The starting design is a helical minibinder of 73 residues, modelled against a coenzyme Q-binding protein COQ10 START domain-containing protein.

Target sequence: MPTHAEKRFIAHTPEQMFNLVAAVDLYPEFLPWCTGAIIRYRDKELLLADLKVGFGPFKEVFGSRVELYKSENKIIVTYDRGPLKYLSNQWLFIPDPKGCIIDFFVDFEFKSRIMQKAMGLVFNEAVQKMVSAFVKRADFCYSENYKKIQK

Starting design: DDDDDEEEAAEILLYEMVLRAAVPLFRIHQYYAAQAFARGDREGLRAALRGFQDGMDIVYERARRIVRRLFRQ

A model of the two together, with the target as the first chain:
């Protein structure tokens, strides 16, 4: 049962990072494996979303329950429906004078033993690259705005 | 029984080969997509995302052939 936790500094505000991660419908724009995203429900504290994942033999829809704790700069993702037994994912954006620290955690298990074994061999690197994709997206979205907002 | 174990091993190897290739391909194409996005180059963005899909299709087809050869002599 693989887990991944990391902390990473980024020169963007906690609010910028929170909004970027919460914009699940935009994931197909920068995650090449994400072929679609549908928001089934949205309010200030909750998103229910379906993410289509496709590449090679993998064609799946992941139903996610996304809890938004904006005042805490925290996003908790759990599993609604799809190929997983469970999903536990947390994003926390800790304020820093020069930006924020991303505190990321994920733990999941596939229903398929075959998928679980295959994923376990690449899990940490795959998750690290996924987090890096959000960092790169933020760098391109916010770099000029972040400098202009510095006061 | 024994055939089921061998079919399972073949499928695990196939998925492993595909996933191991997916990690570096994802990184490369995400980088190109991010650059195209930063330039406002919508055609470049779509091409980078499609390039990942096309690359993974090639990887998958090659992996299937390798696995078939290893397990179906």
């Amino acid at each position: 049962m693989p887990t991944h936790a990391e902390k990473r500094f980024i020169a963007h505000t906690p609010e910028q990072m929170f909004n970027l991660v919460a914009a699940v419908d935009l994931y197909p724009e920068f995650l090449p494996w994400c072929t679609g995203a549908i928001i089934r429900y949205r309010d200030k504290e909750l998103l229910l979303a379906d993410l289509k994942v496709g590449f090679g033999p993998f064609k799946e829809v992941f139903g996610s329950r996304v809890e938004l704790y904006k005042s805490e700069n925290k996003i908790i993702v759990t599993y609604d429906r799809g190929p997983l037994k469970y999903l536990s994912n947390q994003w926390l954006f800790i304020p820093d004078p020069k930006g924020c620290i991303i505190d990321f955690f994920v733990d999941f298990e596939f229903k398929s033993r075959i998928m679980q074994k295959a994923m376990g061999l690449v899990f940490n690197e795959a998750v690290q690259k996924m987090v890096s994709a959000f960092v790169k997206r933020a760098d391109f979205c916010y770099s000029e705005n972040y400098k202009k907002i510095q006061k | 029984d024994d055939d089921d174990d061998e079919e399972e091993a073949a499928e695990i190897l196939l998925y492993e080969m595909v996933l191991r290739a997916a990690v570096p391909l994802f990184r490369i194409h995400q980088y190109y997509a991010a650059q195209a996005f930063a330039r406002g180059d919508r055609e470049g963005l779509r091409a980078a995302l499609r390039g990942f899909q096309d690359g993974m299709d090639i990887v998958y087809e090659r992996a299937r052939r390798i696995v078939r050869r290893l397990f179906r002599q």

The binder's first helix supplies most of the interface. Its Tyr15, Val18 and Leu19 cover a hydrophobic target patch that includes Phe55, Pro57, Phe58 and Met115, while its Phe26 rests by the target's Pro32–Trp33 loop. The second helix meets the same loop through Phe52 and Gln53. All structures and effects described here come from computation, not experiment. Substitutions always refer to the binder, and each mutant is compared with the working design, the best so far.

## Mutant 1: Phe37Tyr and Leu45Glu

Phe37, in the first helix, lies against target Arg137 and Cys141; Leu45, in the second, grazes target Glu29. The pair is predicted to weaken binding. Tyr37 keeps only the Arg137 contact. Glu45 forms a salt bridge with Arg137 but sits near the negative Glu29, and repulsion may outweigh the gain.

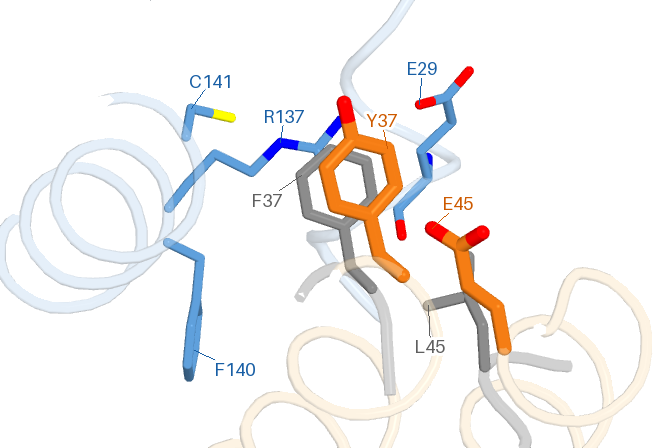
Phe37Tyr and Leu45Glu near target Glu29, Arg137, Phe140 and Cys141, with old side chains gray, new ones orange and target residues blue. Dashes in these pictures mark polar contacts in a single prediction; the text goes by what most predictions agree on, which may be fewer bonds.

## Mutant 2: Glu16Tyr

Glu16, in the first helix, rests on target Leu121. Its replacement is computed to be highly unfavorable. No reliable pose emerges, so contacts cannot explain why an aromatic ring fares badly beside a leucine.

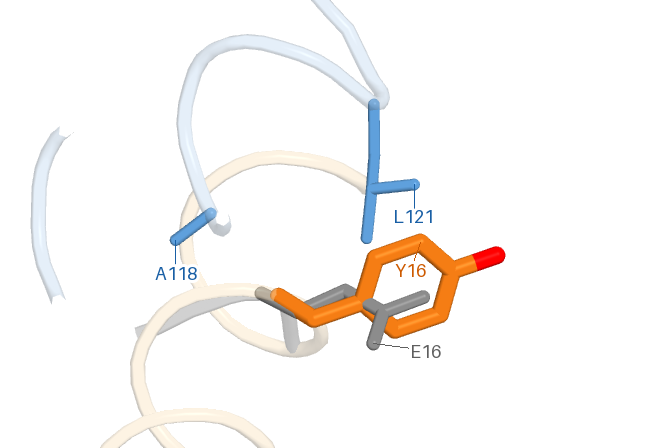
Glu16Tyr overlaid on the earlier pose, with target Ala118 and Leu121.

## Mutant 3: Glu11Gln and Leu45Phe

Glu11 lies against target Ile114, and Leu45 only brushes target Glu29. This mutant is inferior by the score. Gln11 retains its contact, Phe45 reaches target Phe140, and binder Gln30 gains a hydrogen bond to the backbone of target Phe30. However, binder Leu49 leaves target Pro32, suggesting that the larger ring shifts the second helix.

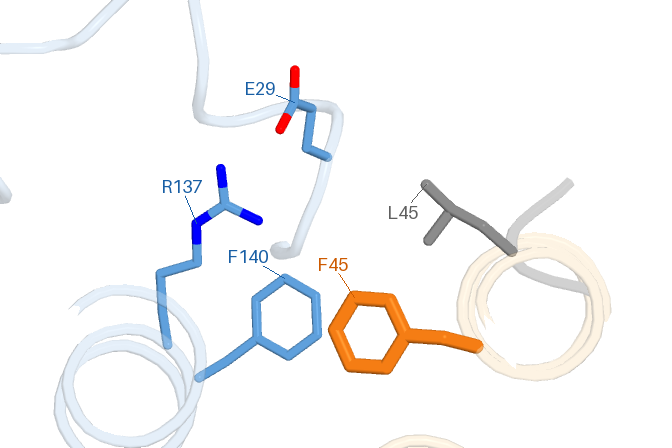
Leu45Phe with target Glu29, Arg137 and Phe140.

## Mutant 4: Phe37Ser

This substitution removes the ring that meets target Arg137 and Cys141. It is predicted to strengthen binding and enters the working design. Ser37 touches target Phe140, while binder His29 and Gln30 gain contacts with target Pro32 and Lys136, respectively. The smaller side chain may let this stretch of helix settle differently.

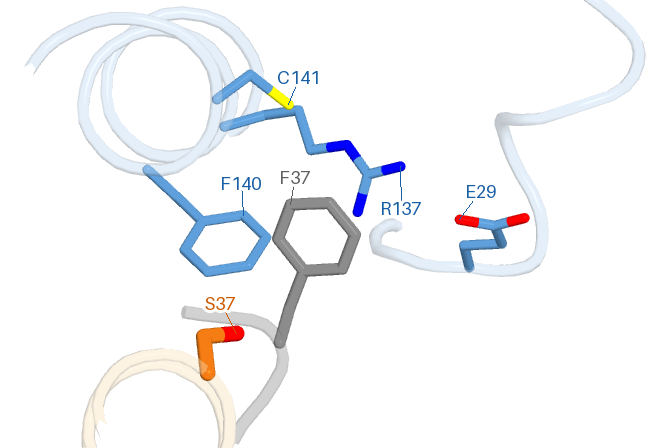
Phe37Ser with target Glu29, Arg137, Phe140 and Cys141.

## Mutant 5: Tyr15Ser and Glu16Tyr

Tyr15 covers target Pro57, Ile114 and Met115, and Glu16 contacts target Leu121. Predicted binding weakens sharply, and the binder cannot be placed with confidence. Serine would give up hydrophobic packing, but Glu16Tyr alone may account for the result.

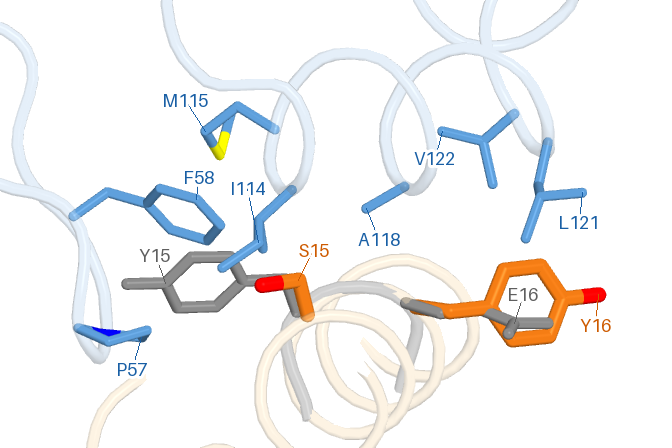
Tyr15Ser and Glu16Tyr overlaid on the earlier pose, with target Pro57, Phe58, Ile114, Met115 and Leu121.

## Mutant 6: Glu16Tyr and Val23Leu

Glu16 touches target Leu121, while Val23 sits against Glu125 and Lys129 further along that target helix. The combination is predicted to be severely damaging. With no dependable pose and Tyr16 present, little can be inferred about Leu23.

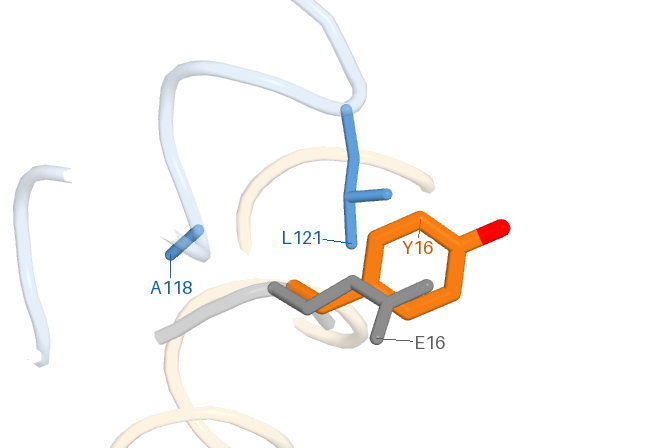
Glu16Tyr superimposed on the earlier pose, near target Ala118 and Leu121.

## Mutant 7: Ser37Tyr and Leu49Arg

Ser37 contacts target Phe140, and Leu49, in the second helix, lies on target Glu29 and Pro32. The substitutions are predicted to be tolerated, with essentially no change, and are not retained. Tyr37 keeps Phe140 and hydrogen-bonds to target Arg137, while Arg49 bonds to the target backbone at Pro28 and Cys34. These polar gains may merely offset the leucine's lost packing.

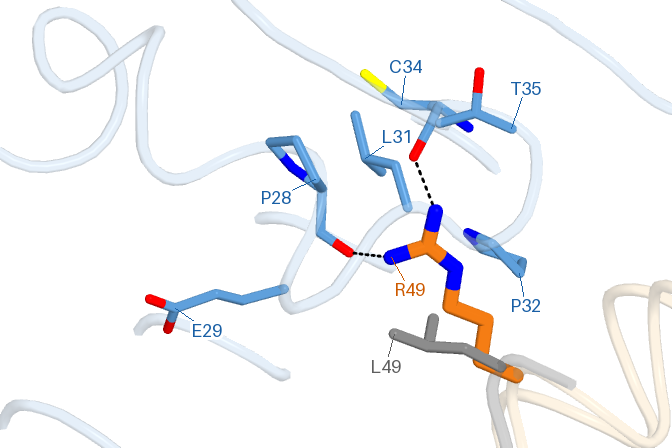
Leu49Arg with target Pro28, Glu29, Pro32 and Cys34.

## Mutant 8: Glu16Tyr and Ser37Tyr

Tyrosines replace Glu16, beside target Leu121, and Ser37, beside target Phe140. The result is far inferior by the score, and its pose is uncertain. Tyr16, common to every such outcome so far, is the likelier cause.

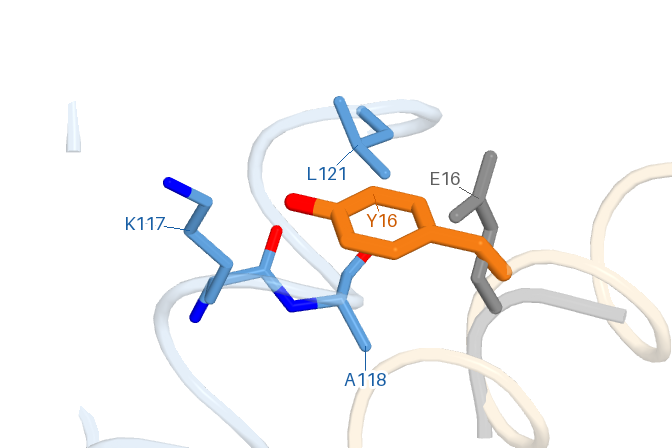
Glu16Tyr overlaid on the earlier pose, with target Lys117, Ala118 and Leu121.

## Mutant 9: Glu16Tyr

Glu16, still against target Leu121, is now replaced alone in the design carrying Ser37. Again the substitution is computed to be highly unfavorable, with no trustworthy pose. Tyrosine may be too bulky here, or the acidic charge may matter, but the contacts do not settle this.

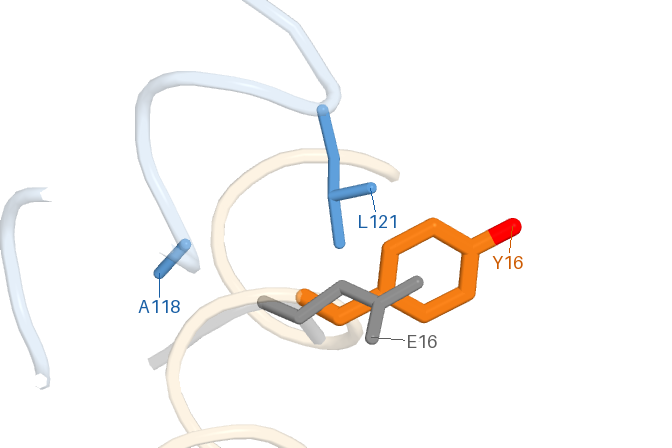
Glu16Tyr placed on the earlier pose beside target Ala118 and Leu121.

## Mutant 10: Arg27Asp and Ser37Tyr

Arg27, in the first helix, holds a positive charge near target Lys129, and Ser37 touches target Phe140. The pair is predicted to be advantageous, and both join the working design. Asp27 forms a salt bridge with Lys129, Tyr37 lies on Phe140, and binder Phe52 gains contact with target Phe55. Turning repulsion into attraction is a plausible reason, although the two effects are not separated.

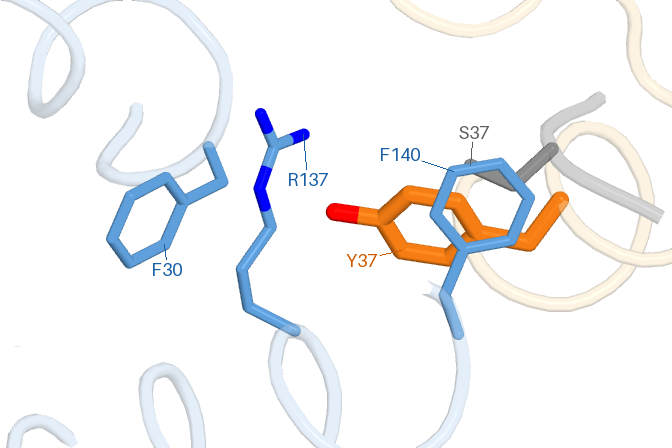
Ser37Tyr with target Phe30, Arg137 and Phe140.

## Mutant 11: Tyr15Leu and Arg20Lys

Tyr15 packs against target Pro57, Ile114 and Met115, whereas Arg20 only skims target Leu121 and Val122. Together the substitutions are predicted to weaken binding greatly, leaving no reliable pose. Loss of the well-packed ring seems more consequential than a swap between basic residues, but neither is tested alone.

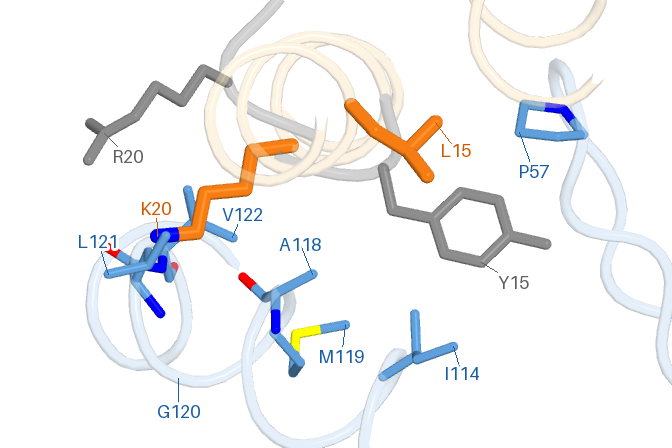
Tyr15Leu and Arg20Lys overlaid on the earlier pose, with target Pro57, Ile114, Leu121 and Val122.

## Mutant 12: Val23Leu and Leu49Ile

Val23 contacts target Glu125 and Lys129; Leu49 contacts target Glu29, Phe30 and Pro32. This mutant is superior by the score and becomes the working design. Leu23 additionally reaches target Val122 and Ala126, while Ile49 keeps Glu29 and Pro32. Binder Arg42 gains a salt bridge with Glu29, though binder Val18 loses target Phe55. Fuller packing against the target helix may help, but the credit belongs to the pair.

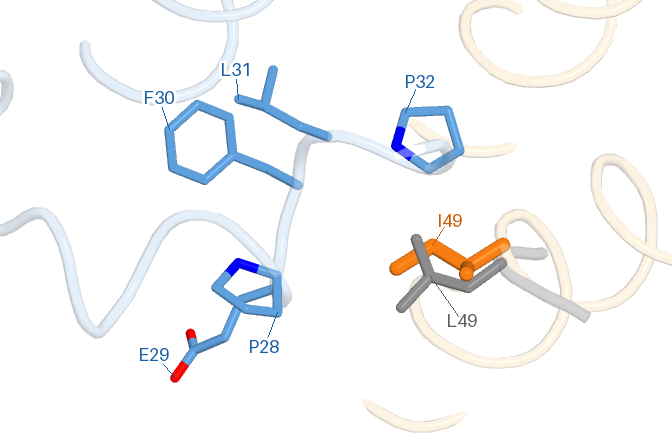
Leu49Ile with target Pro28, Glu29, Phe30, Leu31 and Pro32.

## Mutant 13: Glu8Gln and Gly40Leu

Glu8 forms a salt bridge with target Arg113 and touches target Ile114. Gly40, in the loop between the binder's helices, grazes target Ile149. The changes are computed to be unfavorable. Gln8 keeps Ile114 but offers Arg113 only a hydrogen bond, and Leu40 meets target Phe140. Binder Val18 and Leu19 lose target Phe58, and binder Phe52 loses target Phe55. Either the missing charge or a less flexible loop could disturb the fit.

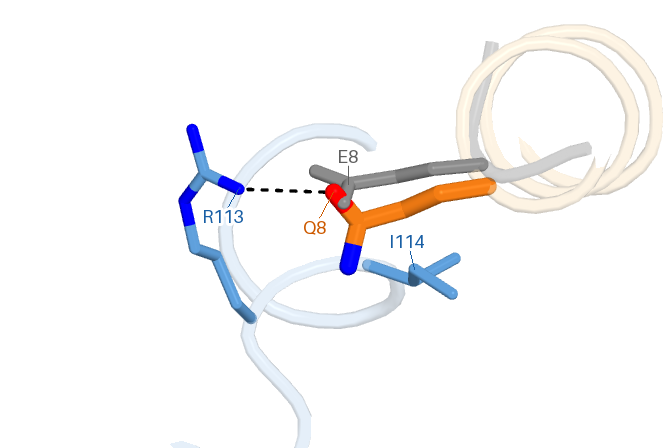
Glu8Gln with target Arg113 and Ile114.

## Mutant 14: Gln53Phe

Gln53, in the second helix, hydrogen-bonds to the target backbone at Pro32 and Gly54. Phenylalanine here is predicted to be very damaging. The ring lies on target Thr35 and Gly54 but cannot make those bonds, and binder Tyr15, Val18 and Leu19 all lose target Phe58. A new salt bridge from binder Glu8 to target Lys117 does not compensate. The glutamine probably helps position the whole binder.

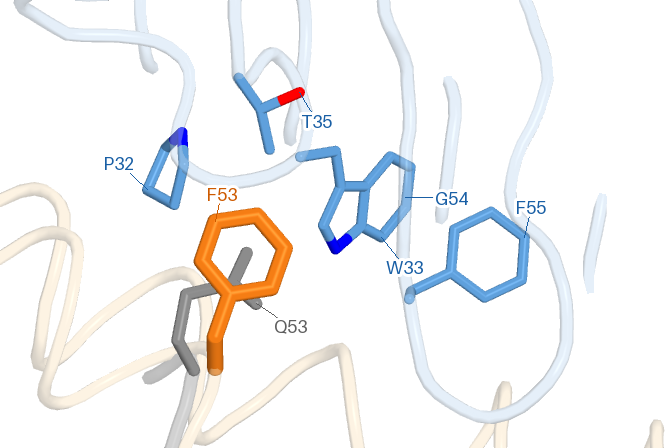
Gln53Phe with target Pro32, Trp33, Thr35, Gly54 and Phe55.

## Mutant 15: Phe26Leu and Phe52Met

Phe26 touches target Pro32, Lys129 and Ala133, and Phe52 touches target Pro32, Trp33 and Phe55. Replacing both is far inferior by the score, and no convincing pose is found. The aliphatic side chains presumably fill the space around Pro32 less well than the rings.

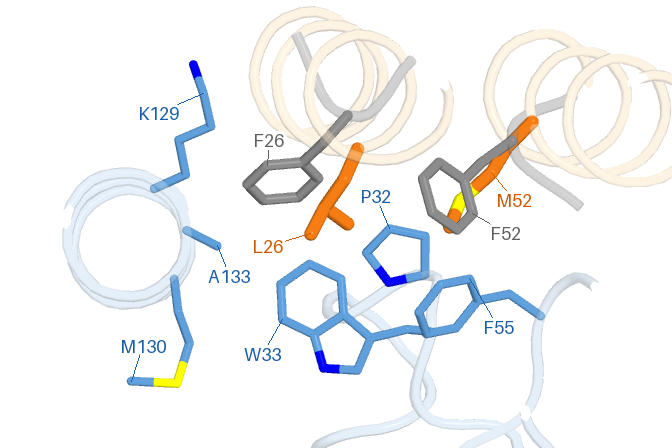
Phe26Leu and Phe52Met overlaid on the earlier pose, with target Pro32, Trp33, Phe55, Lys129 and Ala133.

## Mutant 16: Phe52Leu

Here only Phe52 changes, at its site against target Pro32, Trp33 and Phe55. Predicted binding falls steeply, and the binder again lacks a reliable placement. Since leucine is also hydrophobic, the ring's size and flat shape appear to matter.

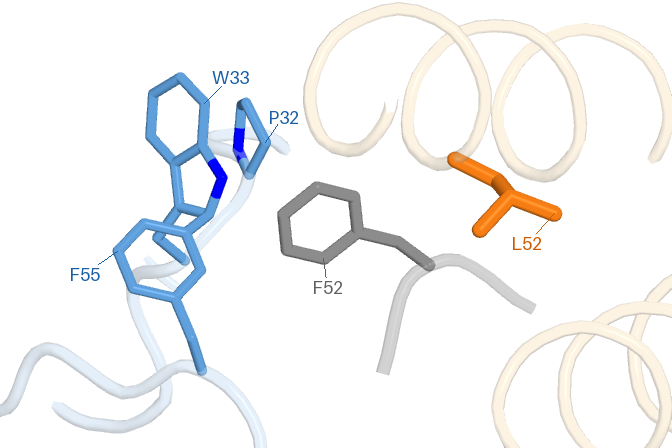
Phe52Leu with target Pro32, Trp33 and Phe55.

## Mutant 17: Gln53Asp

A shorter, acidic side chain replaces the glutamine that bonds to the backbone of target Pro32 and Gly54. This is computed to be strongly unfavorable. Asp53 forms a salt bridge with target Lys59 but loses the backbone bonds, probably because it cannot donate hydrogen to carbonyl groups. Binder Tyr15 and Val18 also leave target Pro57, and binder Leu19 leaves target Phe58.

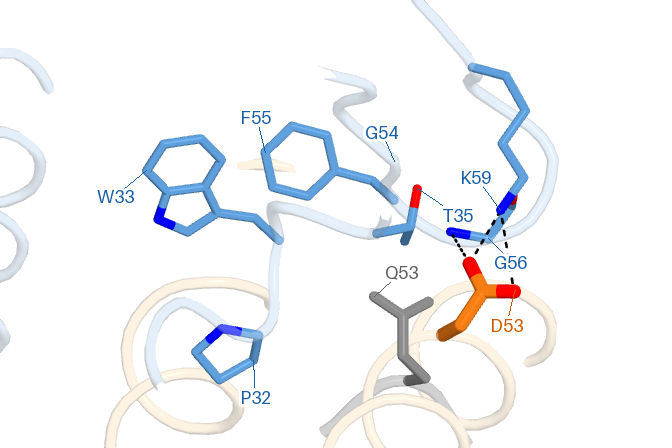
Gln53Asp with target Pro32, Trp33, Gly54 and Lys59.

## Mutant 18: Arg42Ile and Gln53Trp

Arg42 pairs with target Glu29, and Gln53 bonds to the target backbone at Pro32 and Gly54. The mutant is predicted to weaken binding. Ile42 makes no stable target contact. Trp53 touches target Thr35 and keeps the Pro32 bond but not the Gly54 bond, while binder Tyr15, Val18 and Leu19 lose target Phe58. Tryptophan's ring NH may explain why the loss is milder than with phenylalanine or aspartate, although Ile42 complicates the comparison.

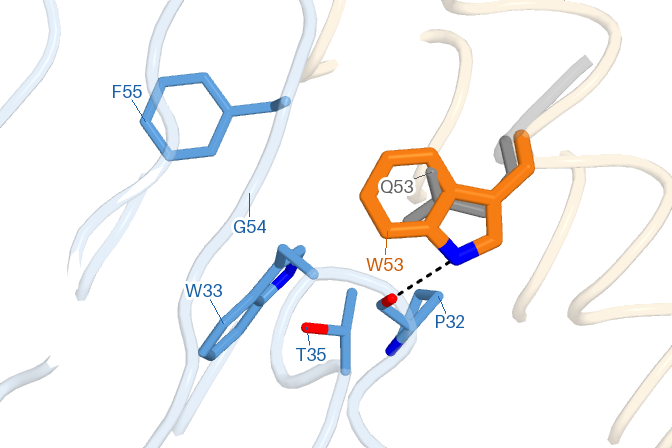
Gln53Trp with target Pro32, Trp33, Thr35, Gly54 and Phe55.

## The final design

The best design overall is mutant 12, which differs from the start by Val23Leu, Arg27Asp, Phe37Tyr and Leu49Ile. It is far superior to the start by the score, and its interface is predicted with confidence.

Final design: DDDDDEEEAAEILLYEMVLRAALPLFDIHQYYAAQAYARGDREGLRAAIRGFQDGMDIVYERARRIVRRLFRQ

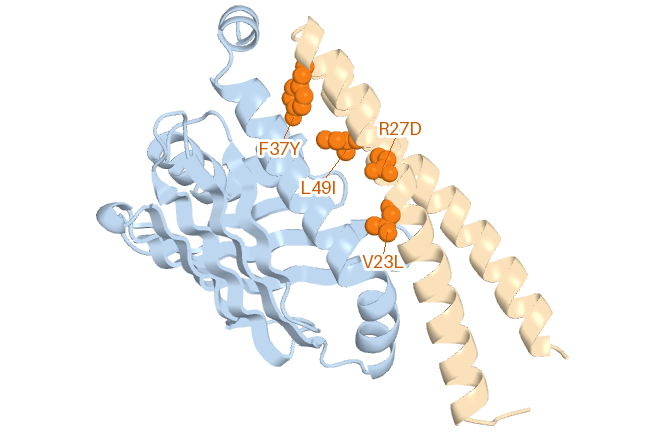
The final complex, with the target pale blue, the binder pale orange and side chains that differ from the start as orange spheres.

The predictions favor a hydrophobic core held in place by specific polar contacts. The clearest preferences are for binder Phe52, against target Pro32, Trp33 and Phe55, and binder Gln53, whose amide bonds to the target backbone. Binder Tyr15 and Phe26 also appear worth keeping aromatic, though each is changed only alongside another residue. Binder Val18 and Leu19 supply aliphatic packing on target Phe58, a contact lost in several inferior mutants.

Around this core, the favored design places Leu23 along the target helix and Ile49 by target Pro32. Its charges complement the target's, with acidic Glu8 and Asp27 facing target Arg113 and Lys129, and basic Arg42 facing target Glu29. Binder position 37 is more permissive, with serine and tyrosine each appearing in an improved design beside target Phe140.

The predictions argue against tyrosine at binder position 16, leucine at 52 and, less firmly, glutamate or phenylalanine at 45. They also disfavor trading backbone hydrogen bonds or core packing for a new salt bridge or an extra contact at the edge.